# A nanobody against a DUF5615 domain-containing protein

The nanobody covered a mixed surface on its target, a bacterial DUF5615 domain-containing protein. Acidic side chains lay beside nonpolar ones in a patch formed by the amino terminus, several loops, and parts of neighbouring helices and strands.

Target sequence: MRILLDENLDWRLARDLPEHTVESVPRIGWAGLTNGQLFVHAEDRFDVLITMDAGVTHQRNFGQHKIAVVILQARSNRLADTRPLMPKVLGLLESLESGKAVTVSYEQ

Starting nanobody: QLQLVESGGGLVQAGGSMRLSCAASGSIEHLLYGWHRQAPGKQRELVAAISYGSITYDDSVKGRFTISRDNTKNTVYLQMNSLKVEDTAVYYCARINFIKKEAEYWGQGTQVTVSS

A model of the two together, with the target as the first chain:
């Protein structure tokens, strides 16, 4: 699948998604977009957005966008804190749906 | 770049059995794979799909075909039993996008011919 890493995530998380096409918001020139702008730009080019911003679910028309969202609840955005969640992310990819968000934490 | 290589096709008499293999160049775990077929003059259609948590079959093959996988060999299988002339087609392995429900990658295909 085509996976977008939100701008505050370490791009090296792409190494934990080796069977997917992964891009980061800063690397494709979308740094600083609002959540609404990000969804409009991303939904035709990506299948999944990975973010730490739970506020994306409050975006107007969130459920109408053709992109699934994974919310990482980590201690920080540093790689040492986000990387431990990635095995759980891989295991739930098949249950993702467009216009829905799933939260991943250190707990189940 | 993901590569998919199908094998195991050929000629078989009606009522016979055949097993197709799809070797992937990368891990198949946590990914959605499918067998599709295209008969002469027809559109390519999904026959069976397998993921981590689910298996689906087209109604025309239920009870006759079994999809399976071996994650250690990165290989997806299609066991075809009780073959009918109508099963004659080129069979394609594909990796399917979970969100879009469309194939992202295709193999080159393997011919299955069922004679009466």

Residues are numbered sequentially along each chain, without an antibody numbering scheme. All structures and outcomes were computed rather than measured, with each effect judged by comparing modelled interfaces.

In the starting design, the binder's first recognition loop, CDR1, lay against target Glu19, Leu90 and Gly91. CDR2 met target Glu94, while CDR3 spread across a region including target Met1, Asp47, Leu93 and Leu96. Each variant was made from, and compared with, the best design so far, called the current lead.

## K100R

The CDR3 swap K100R made predicted binding far stronger. Both side chains sat near the like charge of target Arg2, but arginine added a salt bridge to target Asp47 and hydrogen bonds to the target backbone at Glu43 and Phe46. Its broad guanidinium group can engage several oxygens at once, which probably explained the gain. Elsewhere, binder Ile99 picked up target Met1, and binder His30 lost target Gly91. This variant became the current lead.

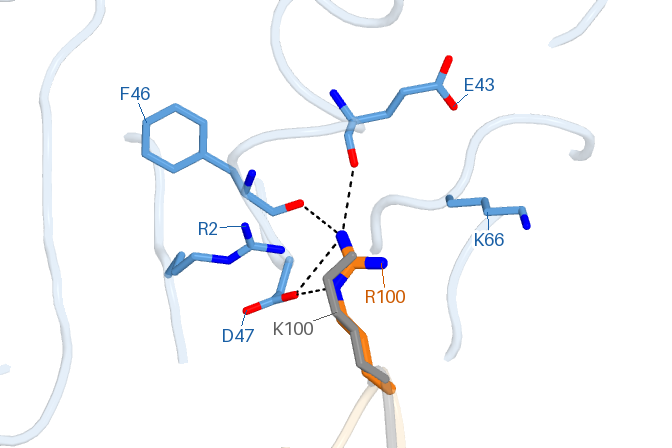
K100R, with the old side chain gray, the new one orange, and target Arg2, Glu43, Phe46, Asp47 and Lys66 blue. Only one of the repeated predictions is pictured each time, with dashes for its possible hydrogen bonds; the text counts only contacts that most of the models share.

## S51H and R100H

With S51H and R100H together, predicted affinity fell sharply. Binder Ser51 had hydrogen-bonded to target Glu94, and binder Arg100 had paired with target Asp47. Histidine, shorter than arginine and mostly neutral, would be a poor salt-bridge partner, but the variant could not be placed reliably and neither swap was tested alone.

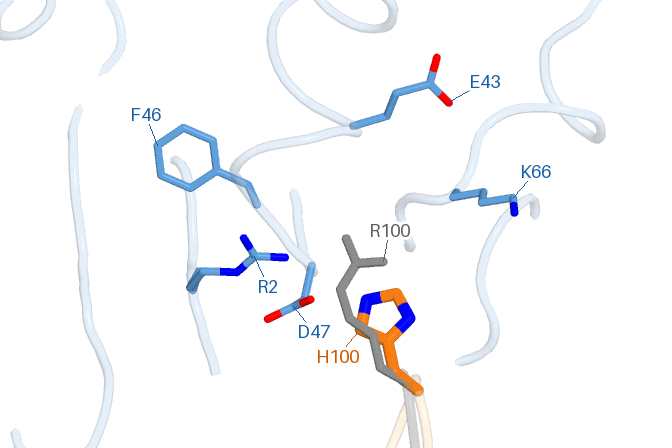
R100H, laid onto the earlier design's pose, near target Glu43, Phe46 and Asp47.

## H30Y

Predicted affinity rose with H30Y in CDR1. Histidine had rested against target Leu90, whereas tyrosine also covered target Gly91. Glycine leaves a helix backbone exposed, and the larger ring plausibly fitted that flat spot better. The swap was carried forward.

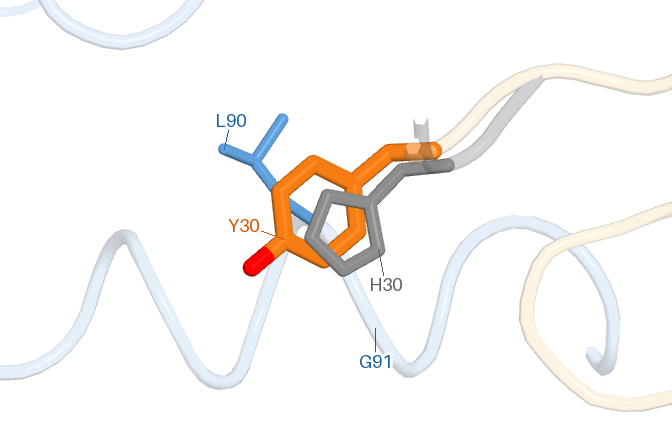
H30Y beside target Leu90 and Gly91.

## R100Y

The R100Y variant ranked far worse. Arginine had supplied the salt bridge to target Asp47 and a hydrogen bond to the backbone of target Glu43. No dependable arrangement emerged for tyrosine, though the result, like that with lysine, suggested a need for arginine's combination of charge and shape.

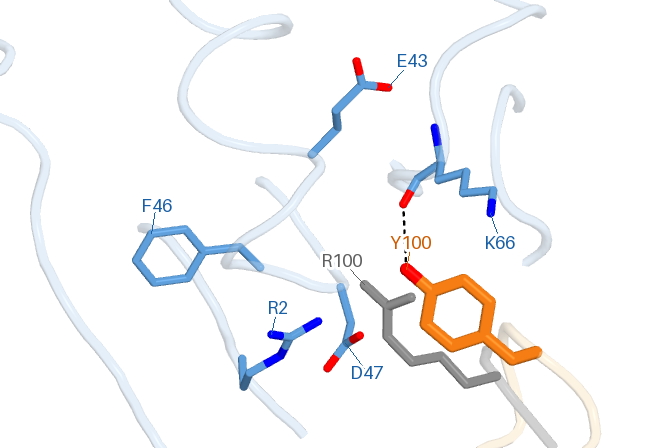
R100Y among target Arg2, Glu43, Phe46, Asp47 and Lys66.

## Y52L and N97R

Combining Y52L with N97R left predicted binding much weaker. Binder Tyr52 had leaned on target Gly91, while binder Asn97 had touched target Met1 and hydrogen-bonded to target Asp47. Arginine might have been too long for that space despite the nearby acid, but the new geometry was uncertain, and either swap could have been responsible.

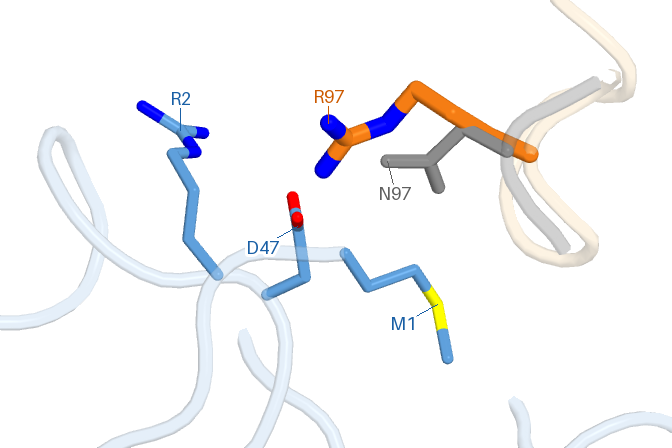
N97R, laid onto the earlier design's pose, near target Met1, Arg2 and Asp47.

## S27R and F98R

Predicted affinity decreased steeply with S27R and F98R. Binder Ser27 had nestled against target Glu19, making a backbone hydrogen bond, and binder Phe98 had lain against target Met1, Leu93 and Glu94. The variant had no trustworthy placement. A charge would probably suit the ring's largely nonpolar site poorly, although this pair could not establish that.

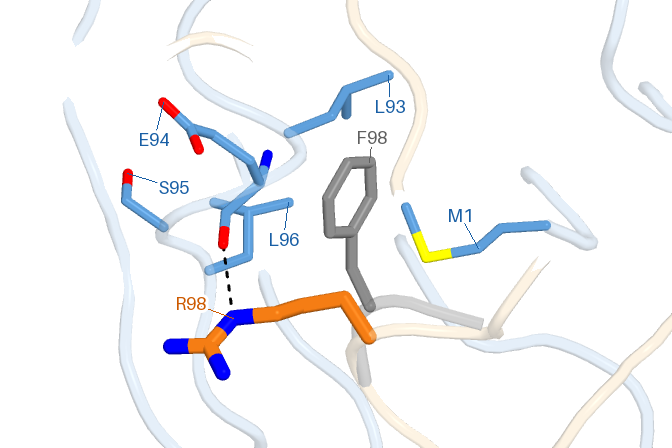
F98R with target Met1, Leu93, Glu94 and Leu96.

## L31Y

L31Y ranked far worse than the current lead. Leucine had packed against target Glu19, and the position of the altered binder remained unresolved. The larger, more rigid tyrosine may have crowded this target loop.

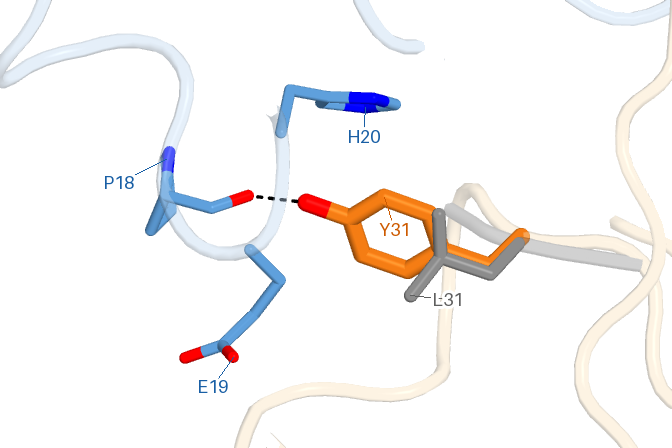
L31Y beside target Pro18, Glu19 and His20.

## Y30S and G53N

A large fall in predicted affinity followed Y30S and G53N. Serine removed the ring that had covered target Leu90 and Gly91. Asparagine added a side chain where binder Gly53 had made a backbone hydrogen bond to target Glu94. The modelled complex was too uncertain to show what either new residue did.

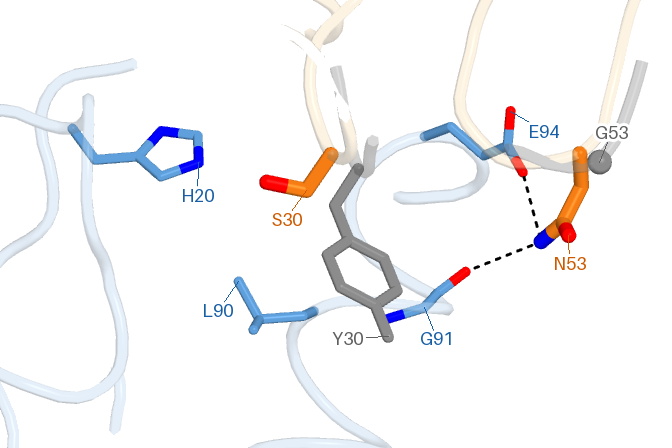
G53N and Y30S with target His20, Leu90, Gly91 and Glu94.

## Y30F

Y30F left predicted binding essentially unchanged. Phenylalanine covered target Leu90 and Gly91 just as tyrosine had, implying that the ring mattered and the hydroxyl added little. The current lead kept its Tyr30.

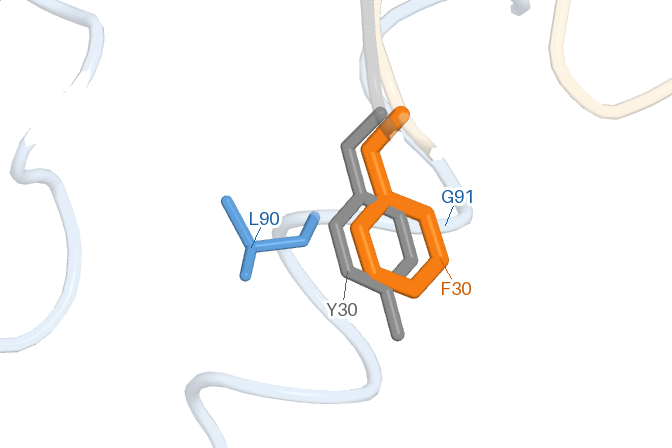
Y30F beside target Leu90 and Gly91.

## S27R

On its own, S27R made predicted binding far weaker. The small serine had fitted closely against target Glu19, while arginine yielded no credible binding geometry. Bulk may have outweighed any attraction to the acid. This swap alone could therefore have accounted for the earlier loss with F98R.

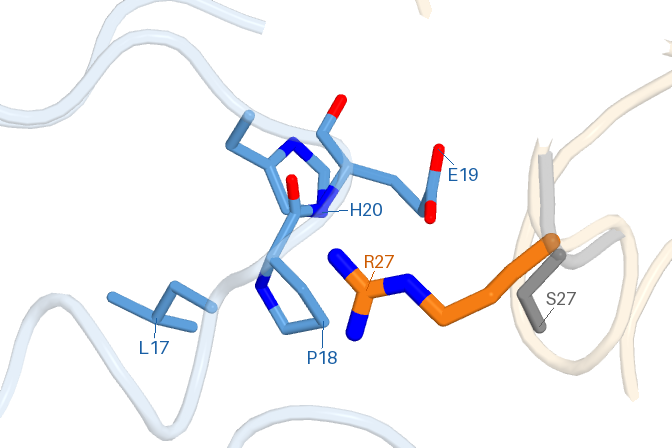
S27R, laid onto the earlier design's pose, near target Pro18, Glu19 and His20.

## S54T and F98L

The variant carrying S54T and F98L ranked far worse. Binder residue 54 only grazed target Glu94 in either form, and leucine retained phenylalanine's contacts with target Met1, Leu93 and Glu94. The contacts thus did not explain the loss. Leucine may have filled the site less fully, but its effect was not isolated.

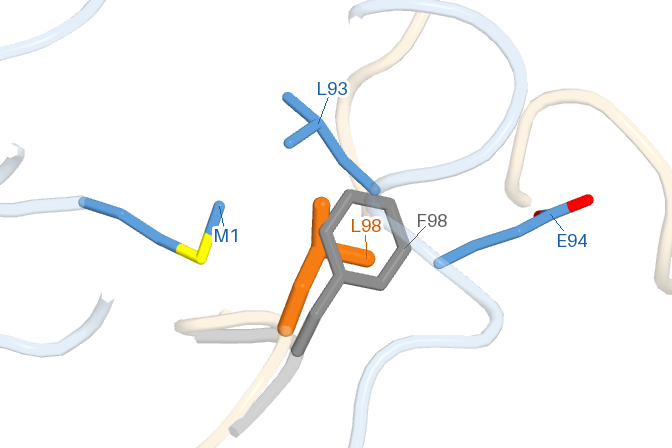
F98L with target Met1, Leu93 and Glu94.

## Y30D and F98Y

Predicted affinity fell heavily with Y30D and F98Y. Aspartate replaced the ring over target Leu90 and Gly91 with a charge, while tyrosine added a hydroxyl to the ring that had met target Met1 and Leu93. Polar groups can be costly to bury at such sites, but without a reliable structure or single swaps, the cause stayed open.

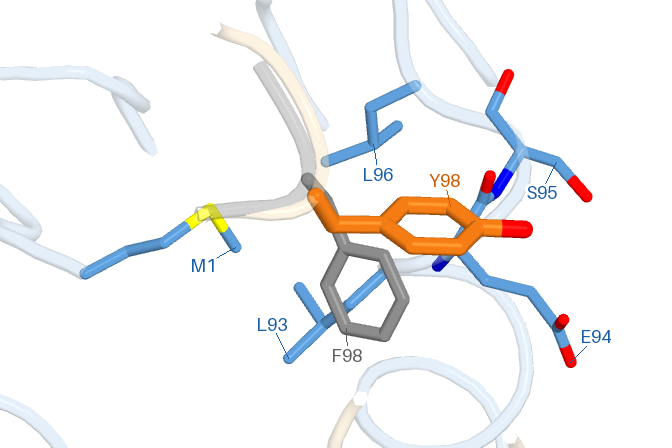
F98Y, laid onto the earlier design's pose, near target Met1, Leu93 and Glu94.

## S51G

S51G weakened predicted binding. Serine's hydrogen bond to target Glu94 disappeared, and glycine scarcely reached that residue. Binder Tyr52 gained a backbone hydrogen bond to the same glutamate, apparently too little to compensate.

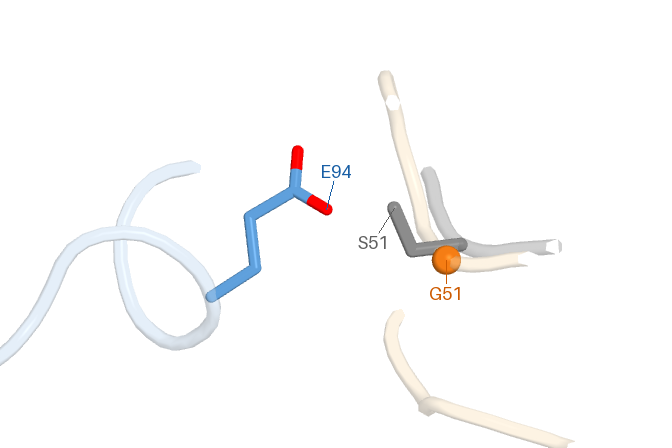
S51G beside target Glu94.

## G53T and S54K

With G53T and S54K, predicted affinity increased. Binder Thr53 kept the backbone hydrogen bond to target Glu94 and added side-chain hydrogen bonding and packing. Binder Lys54 lay against that glutamate, which serine had only brushed. Binder Tyr52 also gained a backbone hydrogen bond to it, and binder Ile99 exchanged target Met1 for target Ala68. Fuller enclosure of the glutamate probably helped, though neither swap could be credited separately. Both entered the current lead.

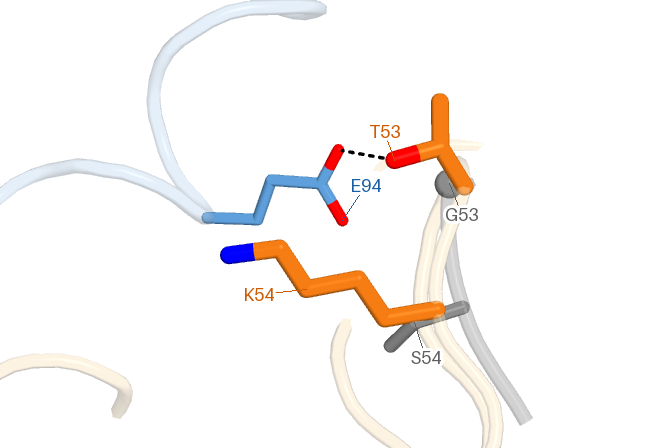
G53T and S54K beside target Glu94.

## S27A and T53V

S27A with T53V ranked far worse. Alanine preserved serine's contacts with target Glu19. Valine, close to threonine in shape, kept the packing and backbone bond to target Glu94 but lost the side-chain hydrogen bond. That missing bond offered the likeliest explanation, although a cost from S27A could not be excluded.

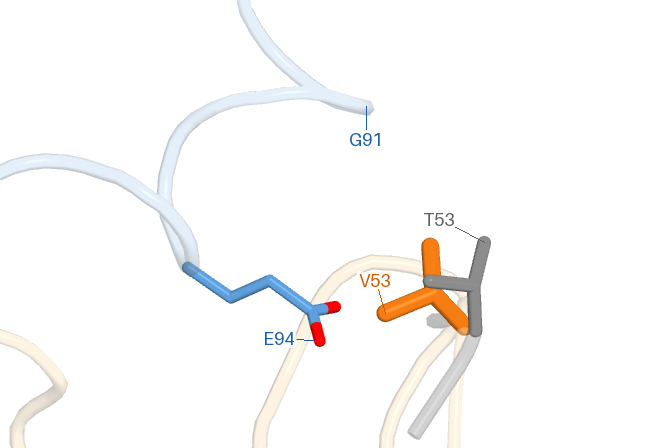
T53V with target Gly91 and Glu94.

## E104M

Predicted binding was much weaker after E104M. Binder Glu104 had hydrogen-bonded to the backbone of target Met1, despite lying near the like charge of target Asp47. Methionine made no lasting contact, the binder shifted, and its Arg100 lost hydrogen bonds to the target backbone at Glu43 and Phe46. The glutamate therefore seemed to help position CDR3.

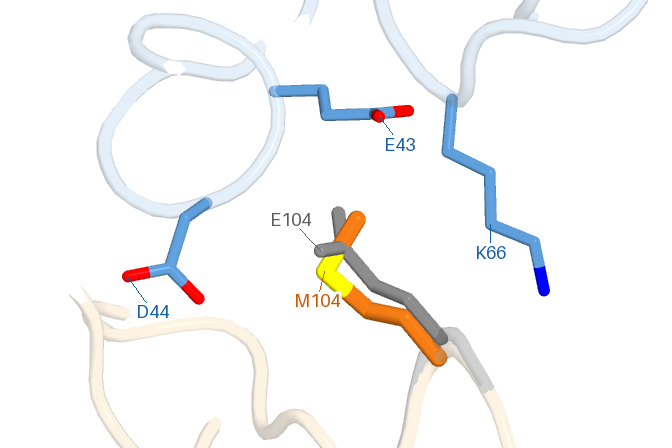
E104M, with the old binder laid onto the new pose, and target Glu43, Asp44 and Lys66.

## T53G and E104D

Together, T53G and E104D greatly decreased predicted affinity. Glycine kept only the backbone hydrogen bond to target Glu94. Aspartate lost the bond to target Met1, perhaps because it was too short. Binder Ile99 regained target Met1, but binder Arg100 again lost its bonds to the backbone of target Glu43 and Phe46. Both swaps removed contacts, so either could have contributed.

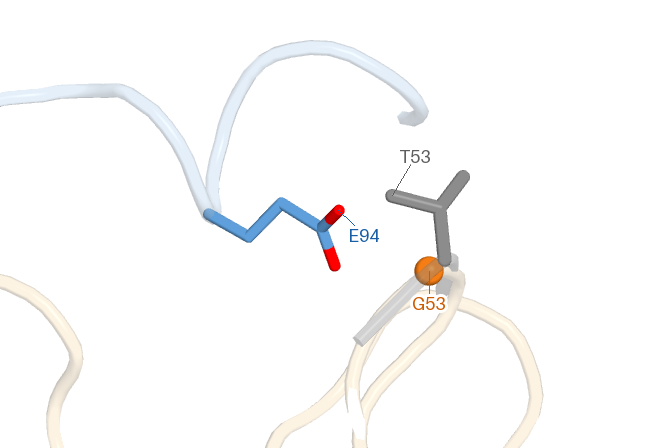
T53G beside target Glu94.

## What the predictions favored

The best design carried K100R, H30Y, G53T and S54K. It ranked far better than the start, and its interface was predicted with confidence.

Final nanobody: QLQLVESGGGLVQAGGSMRLSCAASGSIEYLLYGWHRQAPGKQRELVAAISYTKITYDDSVKGRFTISRDNTKNTVYLQMNSLKVEDTAVYYCARINFIRKEAEYWGQGTQVTVSS

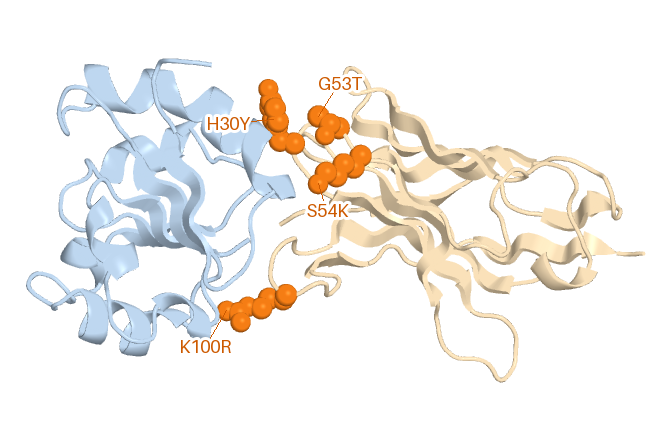
The final complex, with the target pale blue, the binder pale orange, and side chains that differ from the start as orange spheres.

In CDR3, the predictions favored arginine at binder position 100, engaging target Asp47 and nearby backbone, and glutamate at 104, reaching target Met1. Both were preferred despite a neighbouring like charge. Binder Asn97, Phe98 and Ile99 supplied further hydrogen bonding or packing, although positions 97 and 98 were changed only in pairs and 99 was never varied.

In CDR2, they favored side chains gathered around target Glu94: serine at binder position 51, and threonine at 53 together with lysine at 54. In CDR1, they favored a tyrosine or phenylalanine ring at 30, over target Leu90 and Gly91, with binder Ser27 and Leu31 against target Glu19.

The predictions argued against bulkier residues at binder positions 27 and 31, against removing the hydroxyls that met target Glu94, and against giving up a hydrogen bond merely to relieve an apparent charge repulsion.